User: The target is an ESAT-6-like protein from Bacillales.

Target sequence: MAQHIDAKPEELRGSADRYMKASENTESVIGDLDTEKGFLLDSWKGAAQEAFVSQYEELRPSFVQMKELAAQISEQLRQSANAIEENDANIASRIRG

Starting binder: EEEEEELEEFVEEEEEEDVDDRTARLVDRLKENLAEYKGTKDEEKDAEKEGDDILAKFLKAQKRFILIMMKFVKKLLKIYRSQ

Predicted starting complex, target first:
């Protein structure tokens, strides 16, 4: 939208870092829960354990989608910051020149 | 929010229990997620105040997602404690 035309590259990169950190944290928790699921499947069988595993497997694709979306948004923000810097440099060169 | 307060109380109770390395790792994970939830909530407010609706929507979704992840970690800790 027009409200982003004056956005500074540093602000966009700060937002990109926030999205990437969220993606990395989600990936780390998915890994931990995958490990605990494996432990429960190998070590113990019971109704509570099976309920946890079933609920986790149902939601895991959504966790993965959010991880991937956050990483994609981070990359798009970073590319926008790079484009703004390139345009600003071109404008400054034309003024000097 | 009531869920944030409930998770804070749960983390404090779990920190007082000195159990095996596995549950300690999950408690540390929950603490990190709670800190990120709070930071994301603050960033969401800033984005709303600045009128950046796209960023505010993503931060709101991320905040909800972090909360869901914390609830799963909490359930897993409860399973280990009742073992």
């Amino acid at each position: 939208m027009a409200q982003h035309i004056d956005a500074k590259p540093e602000e966009l990169r700060g937002s990109a870092d926030r999205y990437m950190k969220a993606s990395e944290n989600t990936e780390s928790v998915i890994g931990d829960l995958d490990t605990e699921k494996g432990f429960l499947l190998d070590s113990w069988k019971g109704a509570a354990q099976e309920a946890f595993v079933s609920q986790y497997e149902e939601l895991r694709p959504s966790f993965v989608q959010m991880k991937e979306l956050a990483a994609q948004i981070s990359e798009q923000l970073r590319q926008s910051a790079n484009a703004i810097e390139e345009n600003d440099a071109n404008i400054a060169s034309r003024i000097r020149g | 929010e009531e869920e944030e307060e409930e998770l804070e109380e749960f983390v404090e109770e779990e920190e007082e229990e000195d159990v095996d390395d596995r549950t300690a790792r999950l408690v540390d994970r929950l603490k990190e997620n709670l800190a990120e939830y709070k930071g994301t909530k603050d960033e969401e407010k800033d984005a709303e105040k600045e009128g950046d609706d796209i960023l505010a929507k993503f931060l709101k979704a991320q905040k909800r997602f972090i909360l869901i992840m914390m609830k799963f970690v909490k359930k897993l800790l409860k399973i280990y404690r009742s073992q």

Expert: No experimental data stand behind these structures or binding outcomes; all are predictions.

User: What is the expected binding outcome of F65T/V73L relative to the starting binder?

Expert: Likely improved, so this candidate becomes the template, the best design so far. In the binder's third helix, Phe65 lies against the target's Thr26, Phe63 and Met66; the smaller Thr65 keeps Phe63 and Met66. Leu73 grazes target Val29 as well as Leu33, and binder Phe72 now reaches Leu33. The hydrophobic surfaces may fit together better, though neither mutation can take sole credit.

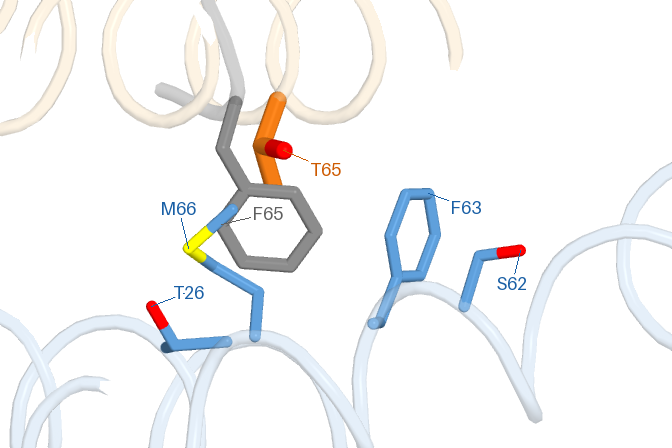
F65T beside target Thr26, Phe63 and Met66, with the old side chain gray, the new one orange and target residues blue. Dashes in these pictures mark polar contacts in a single prediction; the text counts only contacts that most of the models share.

User: Does A61F/F72S hurt or help binding?

Expert: It is predicted to hurt badly, and no reliable complex emerges. Binder Ala61 only brushes target Met66, but Phe72, also in the third helix, nestles among target Leu33, Phe52, Gln55, Tyr56, Leu59 and Phe63. A small polar serine would probably leave that largely hydrophobic pocket unfilled.

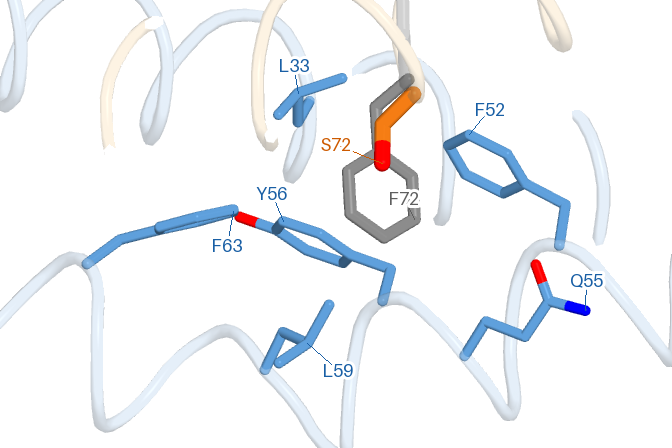
F72S laid onto the template's pose, among target Leu33, Phe52, Tyr56 and Phe63.

User: Does R22V/F58M retain, exceed or fall short of the template's binding?

Expert: It falls far short in the prediction, with no dependable binding pose. Arg22, in the binder's second helix, forms a salt bridge with target Glu36 and rests on Phe39. Binder Phe58 covers target Tyr19, Met66, Leu69, Ala70 and Ile73. Valine cannot pair with a charge and methionine lacks the broad ring, so either loss could matter.

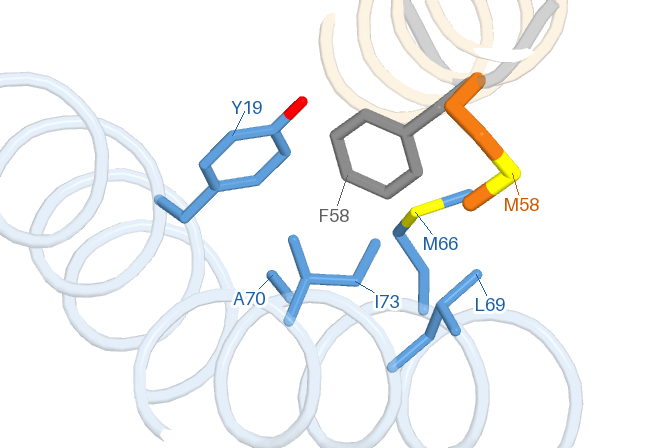
F58M laid onto the template's pose, near target Tyr19, Met66, Leu69 and Ile73.

User: Is R29Y/N33Q expected to enhance or reduce affinity?

Expert: Expected to reduce it sharply, leaving the binder's placement uncertain. In its second helix, Arg29 hydrogen-bonds to target Ser28, touches Val29 and pairs with Asp32, while Asn33 skims target Asn25 and Val29. Tyrosine brings a rigid, uncharged ring that may fit poorly here, but the longer Gln33 could also contribute.

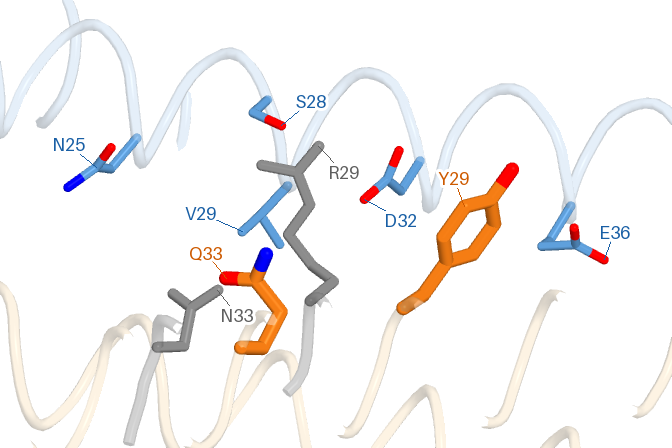
R29Y/N33Q near target Asn25, Ser28, Val29 and Asp32.

User: Briefly: E43Q/Q62V and binding?

Expert: Predicted to impair it severely, with no trustworthy pose. Binder Glu43, in the second helix, loses the charge behind its salt bridge to target Arg18. Binder Gln62 leans on target Met66, and valine is shorter and less suited to a helix. Their effects cannot be separated.

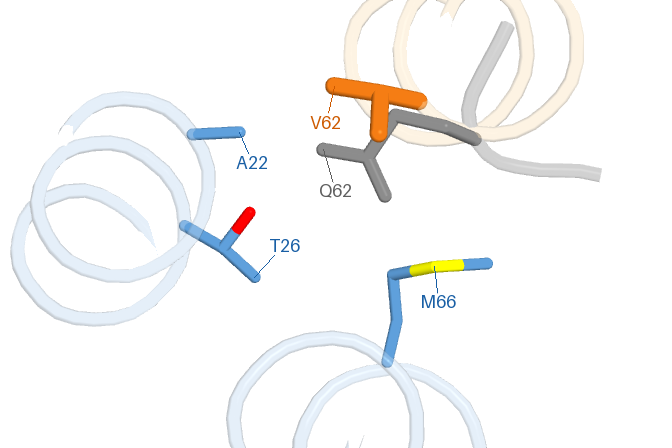
Q62V near target Ala22, Thr26 and Met66.

User: What outcome is expected for K49E/F72L?

Expert: Binding is likely improved, and this becomes the template. Binder Leu72 gives up target Tyr56 but keeps the rest of Phe72's pocket. Binder Ile68 gains target Leu59, and Ile79 gains Gln49, suggesting that a smaller hydrophobic residue lets the helix settle. Position 49 has no lasting target contact either way, though its charge reversal could act indirectly.

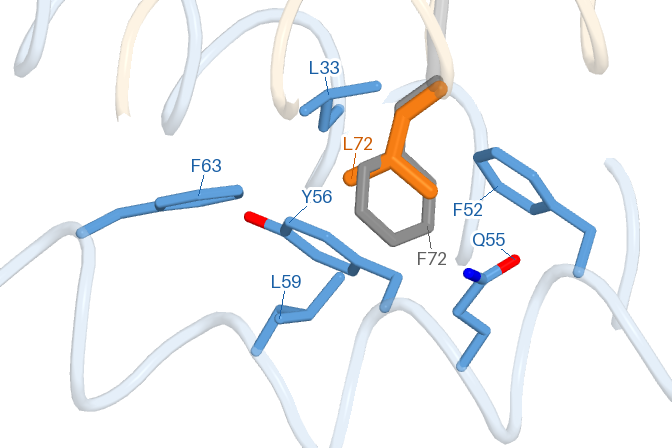
F72L among target Leu33, Phe52, Tyr56, Leu59 and Phe63.

User: Does L73E/Y80F help or hurt?

Expert: It is predicted to hurt greatly, and the complex no longer takes a clear shape. Glu73 would put a binder charge beside the target's nonpolar Val29 and Leu33. Near the binder's C-terminus, Tyr80 rests on target Phe39 and Leu40 and hydrogen-bonds to Glu36, using a hydroxyl that phenylalanine lacks. Both changes are plausible causes.

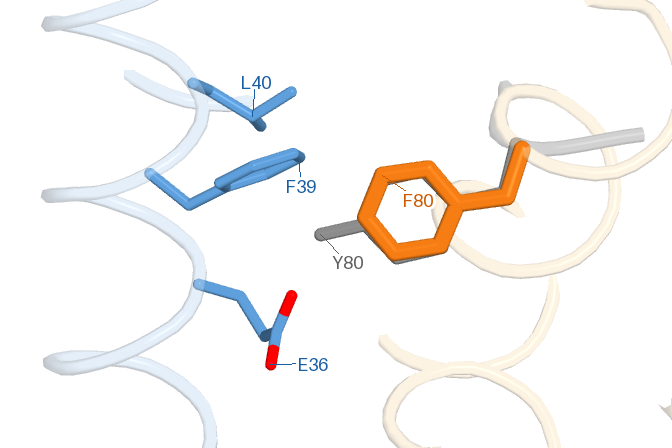
Y80F laid onto the template's pose, beside target Glu36, Phe39 and Leu40.

User: Does E8D/L55E exceed, retain or fall short of the template's binding?

Expert: It is predicted to exceed it and takes over as the template. Early in the binder's third helix, Leu55 sits against target Tyr19, whereas Glu55 only lightly touches Tyr19 and Arg18. A negative charge near that arginine may help, but such faint contacts hardly explain the gain. Position 8, in the first helix, makes no consistent target contact.

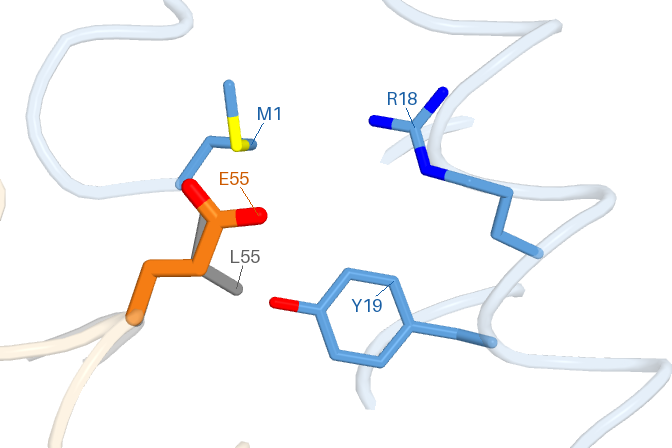
L55E near target Met1, Arg18 and Tyr19.

User: Is R29G/A61Y expected to raise or lower affinity?

Expert: Expected to do neither, so the template stays. Binder Gly29 abandons the arginine's contacts with target Ser28, Val29 and Asp32, while Tyr61 spreads onto target Met66 and Leu69. Either a gain offsets a loss, or neither matters much. Position 61 evidently has room for a ring, which points to Ser72 as the likelier problem in A61F/F72S.

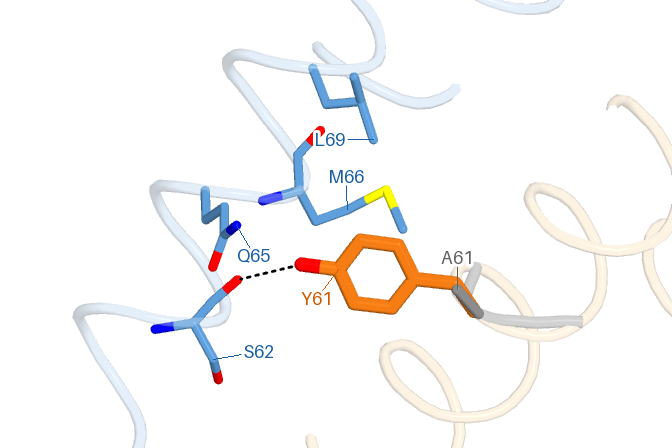
A61Y beside target Met66 and Leu69.

User: In short, what does T65M/I79Q do to binding?

Expert: It impairs it heavily in the prediction. Binder Met65 adds target Ser62 to the threonine's contacts. Gln79, late in the third helix, hydrogen-bonds to the backbone of target Ala48 but loses isoleucine's packing on Phe52. Giving up that hydrophobic contact may be costly, as may renewed bulk at 65.

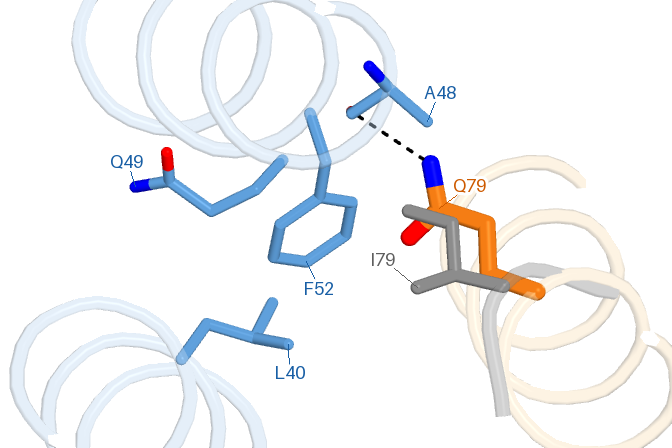
I79Q near target Ala48, Gln49 and Phe52.

User: How is N33K/L76I expected to compare with the template?

Expert: Binding is likely impaired. Binder Lys33 hydrogen-bonds to the backbone of target Asn25, the residue Asn33 already bonds to, and adds Val29. In the third helix, Ile76 keeps target Glu36 and Phe52 but loses Leu40, and binder Arg29 slips off Ser28 and Val29. Isoleucine's shape may fit less well, though the lysine could share the blame.

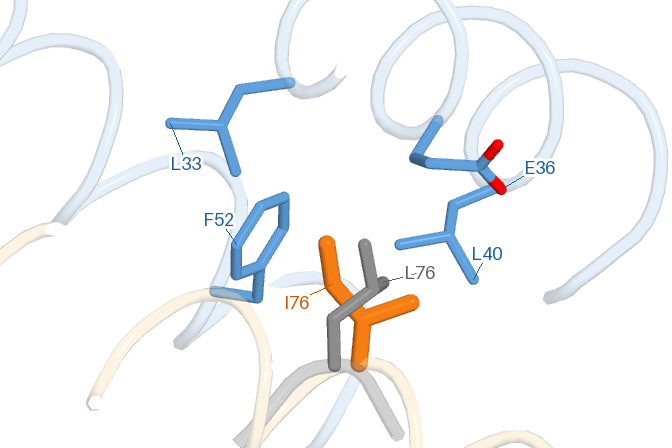
L76I near target Glu36, Leu40 and Phe52.

User: Does E55R/A61K hurt or help?

Expert: Neither, by prediction, and the template is unchanged. Binder Arg55 just grazes target Tyr19 and no longer touches Arg18, while Lys61 lies on target Met66. Tolerating a charge reversal suggests that attraction to Arg18 is not essential at 55, unless the lysine compensates.

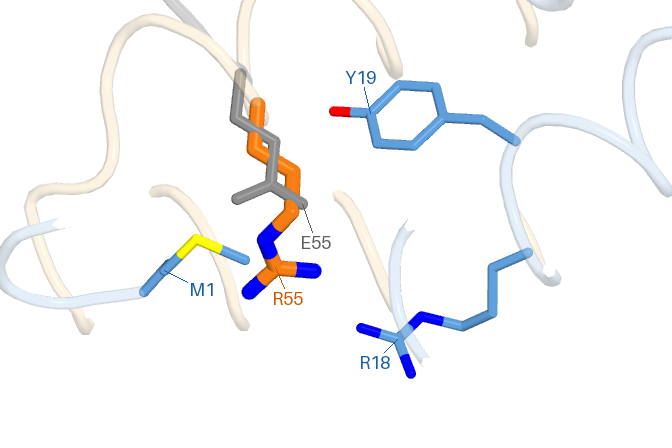
E55R near target Met1, Arg18 and Tyr19.

User: Does R29F/A61L retain, exceed or fall short of the template's binding?

Expert: It is predicted to fall far short. Binder Phe29 sits against target Asp32 with no salt bridge, and Leu61 contacts target Met66. The binder's Asn33 also loses its bond to target Asn25, and Met69 loses Thr26. Since the Gly29 candidate holds up and position 61 accepts larger residues, a ring beside the aspartate seems the likelier problem, echoing Tyr29.

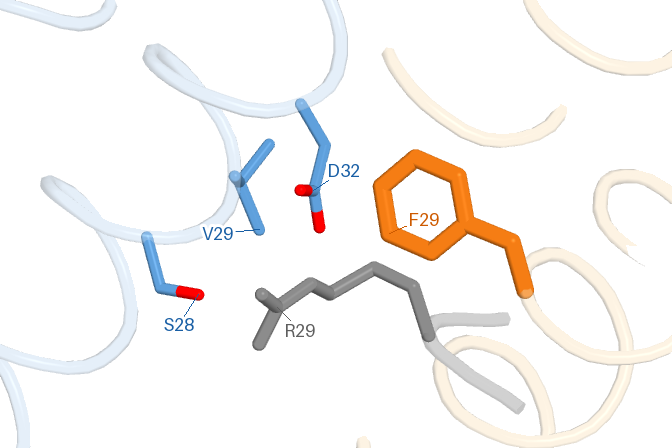
R29F beside target Ser28, Val29 and Asp32.

User: Is L72W/L76I expected to be affinity-enhancing or affinity-reducing?

Expert: Expected to be strongly reducing. Binder Trp72 reaches target Tyr56 but loses Phe63, and Ile76 again misses Leu40. The drop is larger than with the other Ile76 candidate, suggesting that tryptophan is too bulky for the pocket, although it is never tried alone.

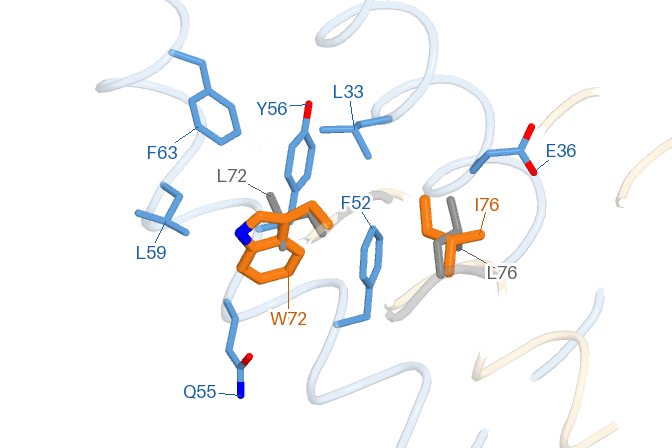
L72W/L76I among target Leu33, Phe52, Tyr56 and Phe63.

User: Briefly: M69A/L76V and binding?

Expert: No clear effect is predicted, so the template remains. In the middle of the binder's third helix, Ala69 loses target Thr26 but keeps Val29 and Phe63. Val76 preserves leucine's contacts with target Glu36, Leu40 and Phe52. Smaller nonpolar residues seem acceptable here, so branching near the backbone cannot alone explain the Ile76 results.

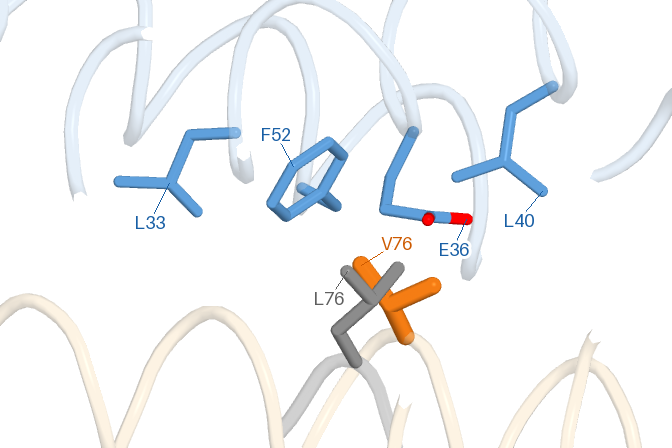
L76V near target Glu36, Leu40 and Phe52.

User: What is the expected outcome of R25Y/N33V?

Expert: Likely improved binding, making this the template. In the binder's second helix, Arg25 has no persistent target contact by this stage, whereas Tyr25 rests on target Asp32 and hydrogen-bonds to it. Val33 gives up the bond to target Asn25 and skims Val29. Binder Arg29 shifts onto Asp32 and bonds to Ser28. This polar cluster plausibly explains the gain, though valine may contribute.

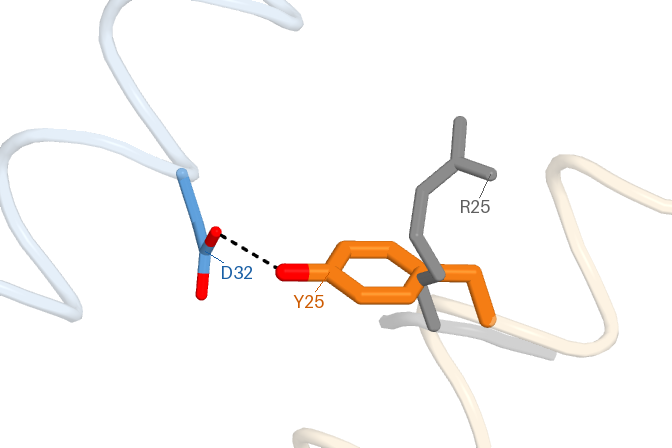
R25Y beside target Asp32.

User: Does R29K/Y80V help or hurt?

Expert: It is predicted to hurt badly and is not kept. Binder Lys29 preserves the hydrogen bond to target Ser28 and the salt bridge to Asp32. Val80, however, loses tyrosine's bond to target Glu36 and its packing on Phe39, Leu40 and Trp44, making it the more probable cause.

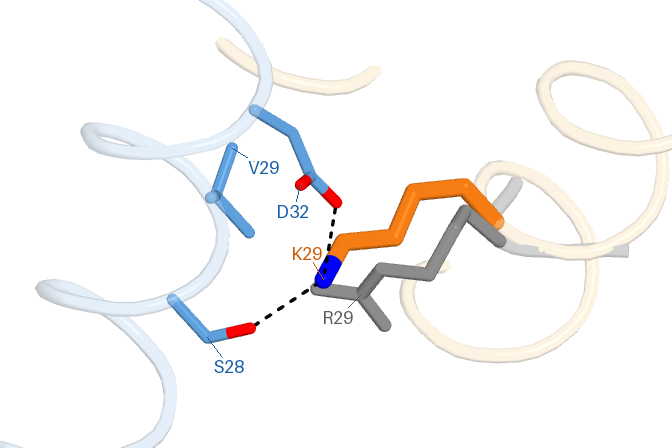
R29K beside target Ser28, Val29 and Asp32.

User: Which design comes out best, and what does this target want from a binder?

Expert: The best is the R25Y/N33V candidate, which also carries F65T/V73L, K49E/F72L and E8D/L55E. It is predicted to bind far better than the starting binder, with a confidently modelled interface.

Final sequence: EEEEEELDEFVEEEEEEDVDDRTAYLVDRLKEVLAEYKGTKDEEKDAEEEGDDIEAKFLKAQKRTILIMMKLLKKLLKIYRSQ

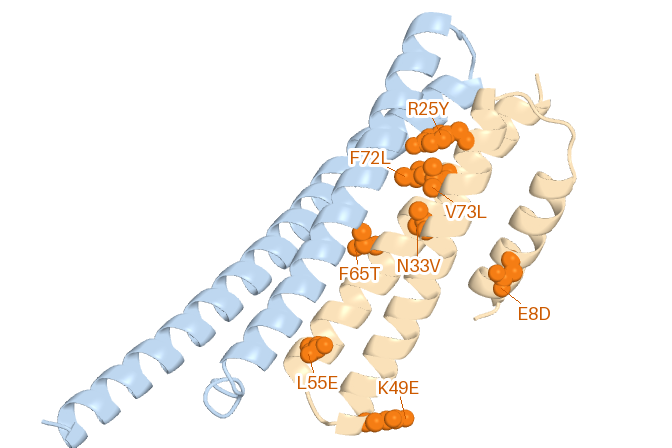
The final complex, with the target pale blue, the binder pale orange and side chains that differ from the start as orange spheres.

Because the mutations come in pairs, individual preferences are inferences. The predictions favor a largely nonpolar face on the binder's third helix: Phe58 against target Tyr19 and Met66, a compact Thr65 by Phe63, leucine at 72 in the pocket around Phe52 and Leu59, and Leu73 by Leu33. Leucine or valine suits 76, and a hydrophobic residue suits 79. Tyr80 offers both a ring for target Phe39, Leu40 and Trp44 and a hydroxyl for Glu36.

On the second helix, they favor polar partners for the target's acidic residues: Arg22 for Glu36, and Tyr25 with Arg29 for Asp32. Binder positions 55 and 61 appear permissive, and 69 accepts alanine.

The predictions argue against serine or tryptophan at 72, aromatic rings at 29, isoleucine at 76, glutamate at 73 and glutamine at 79. They also discourage replacing Arg22, Glu43, Phe58, Gln62 or Tyr80, since every candidate that does so fares much worse.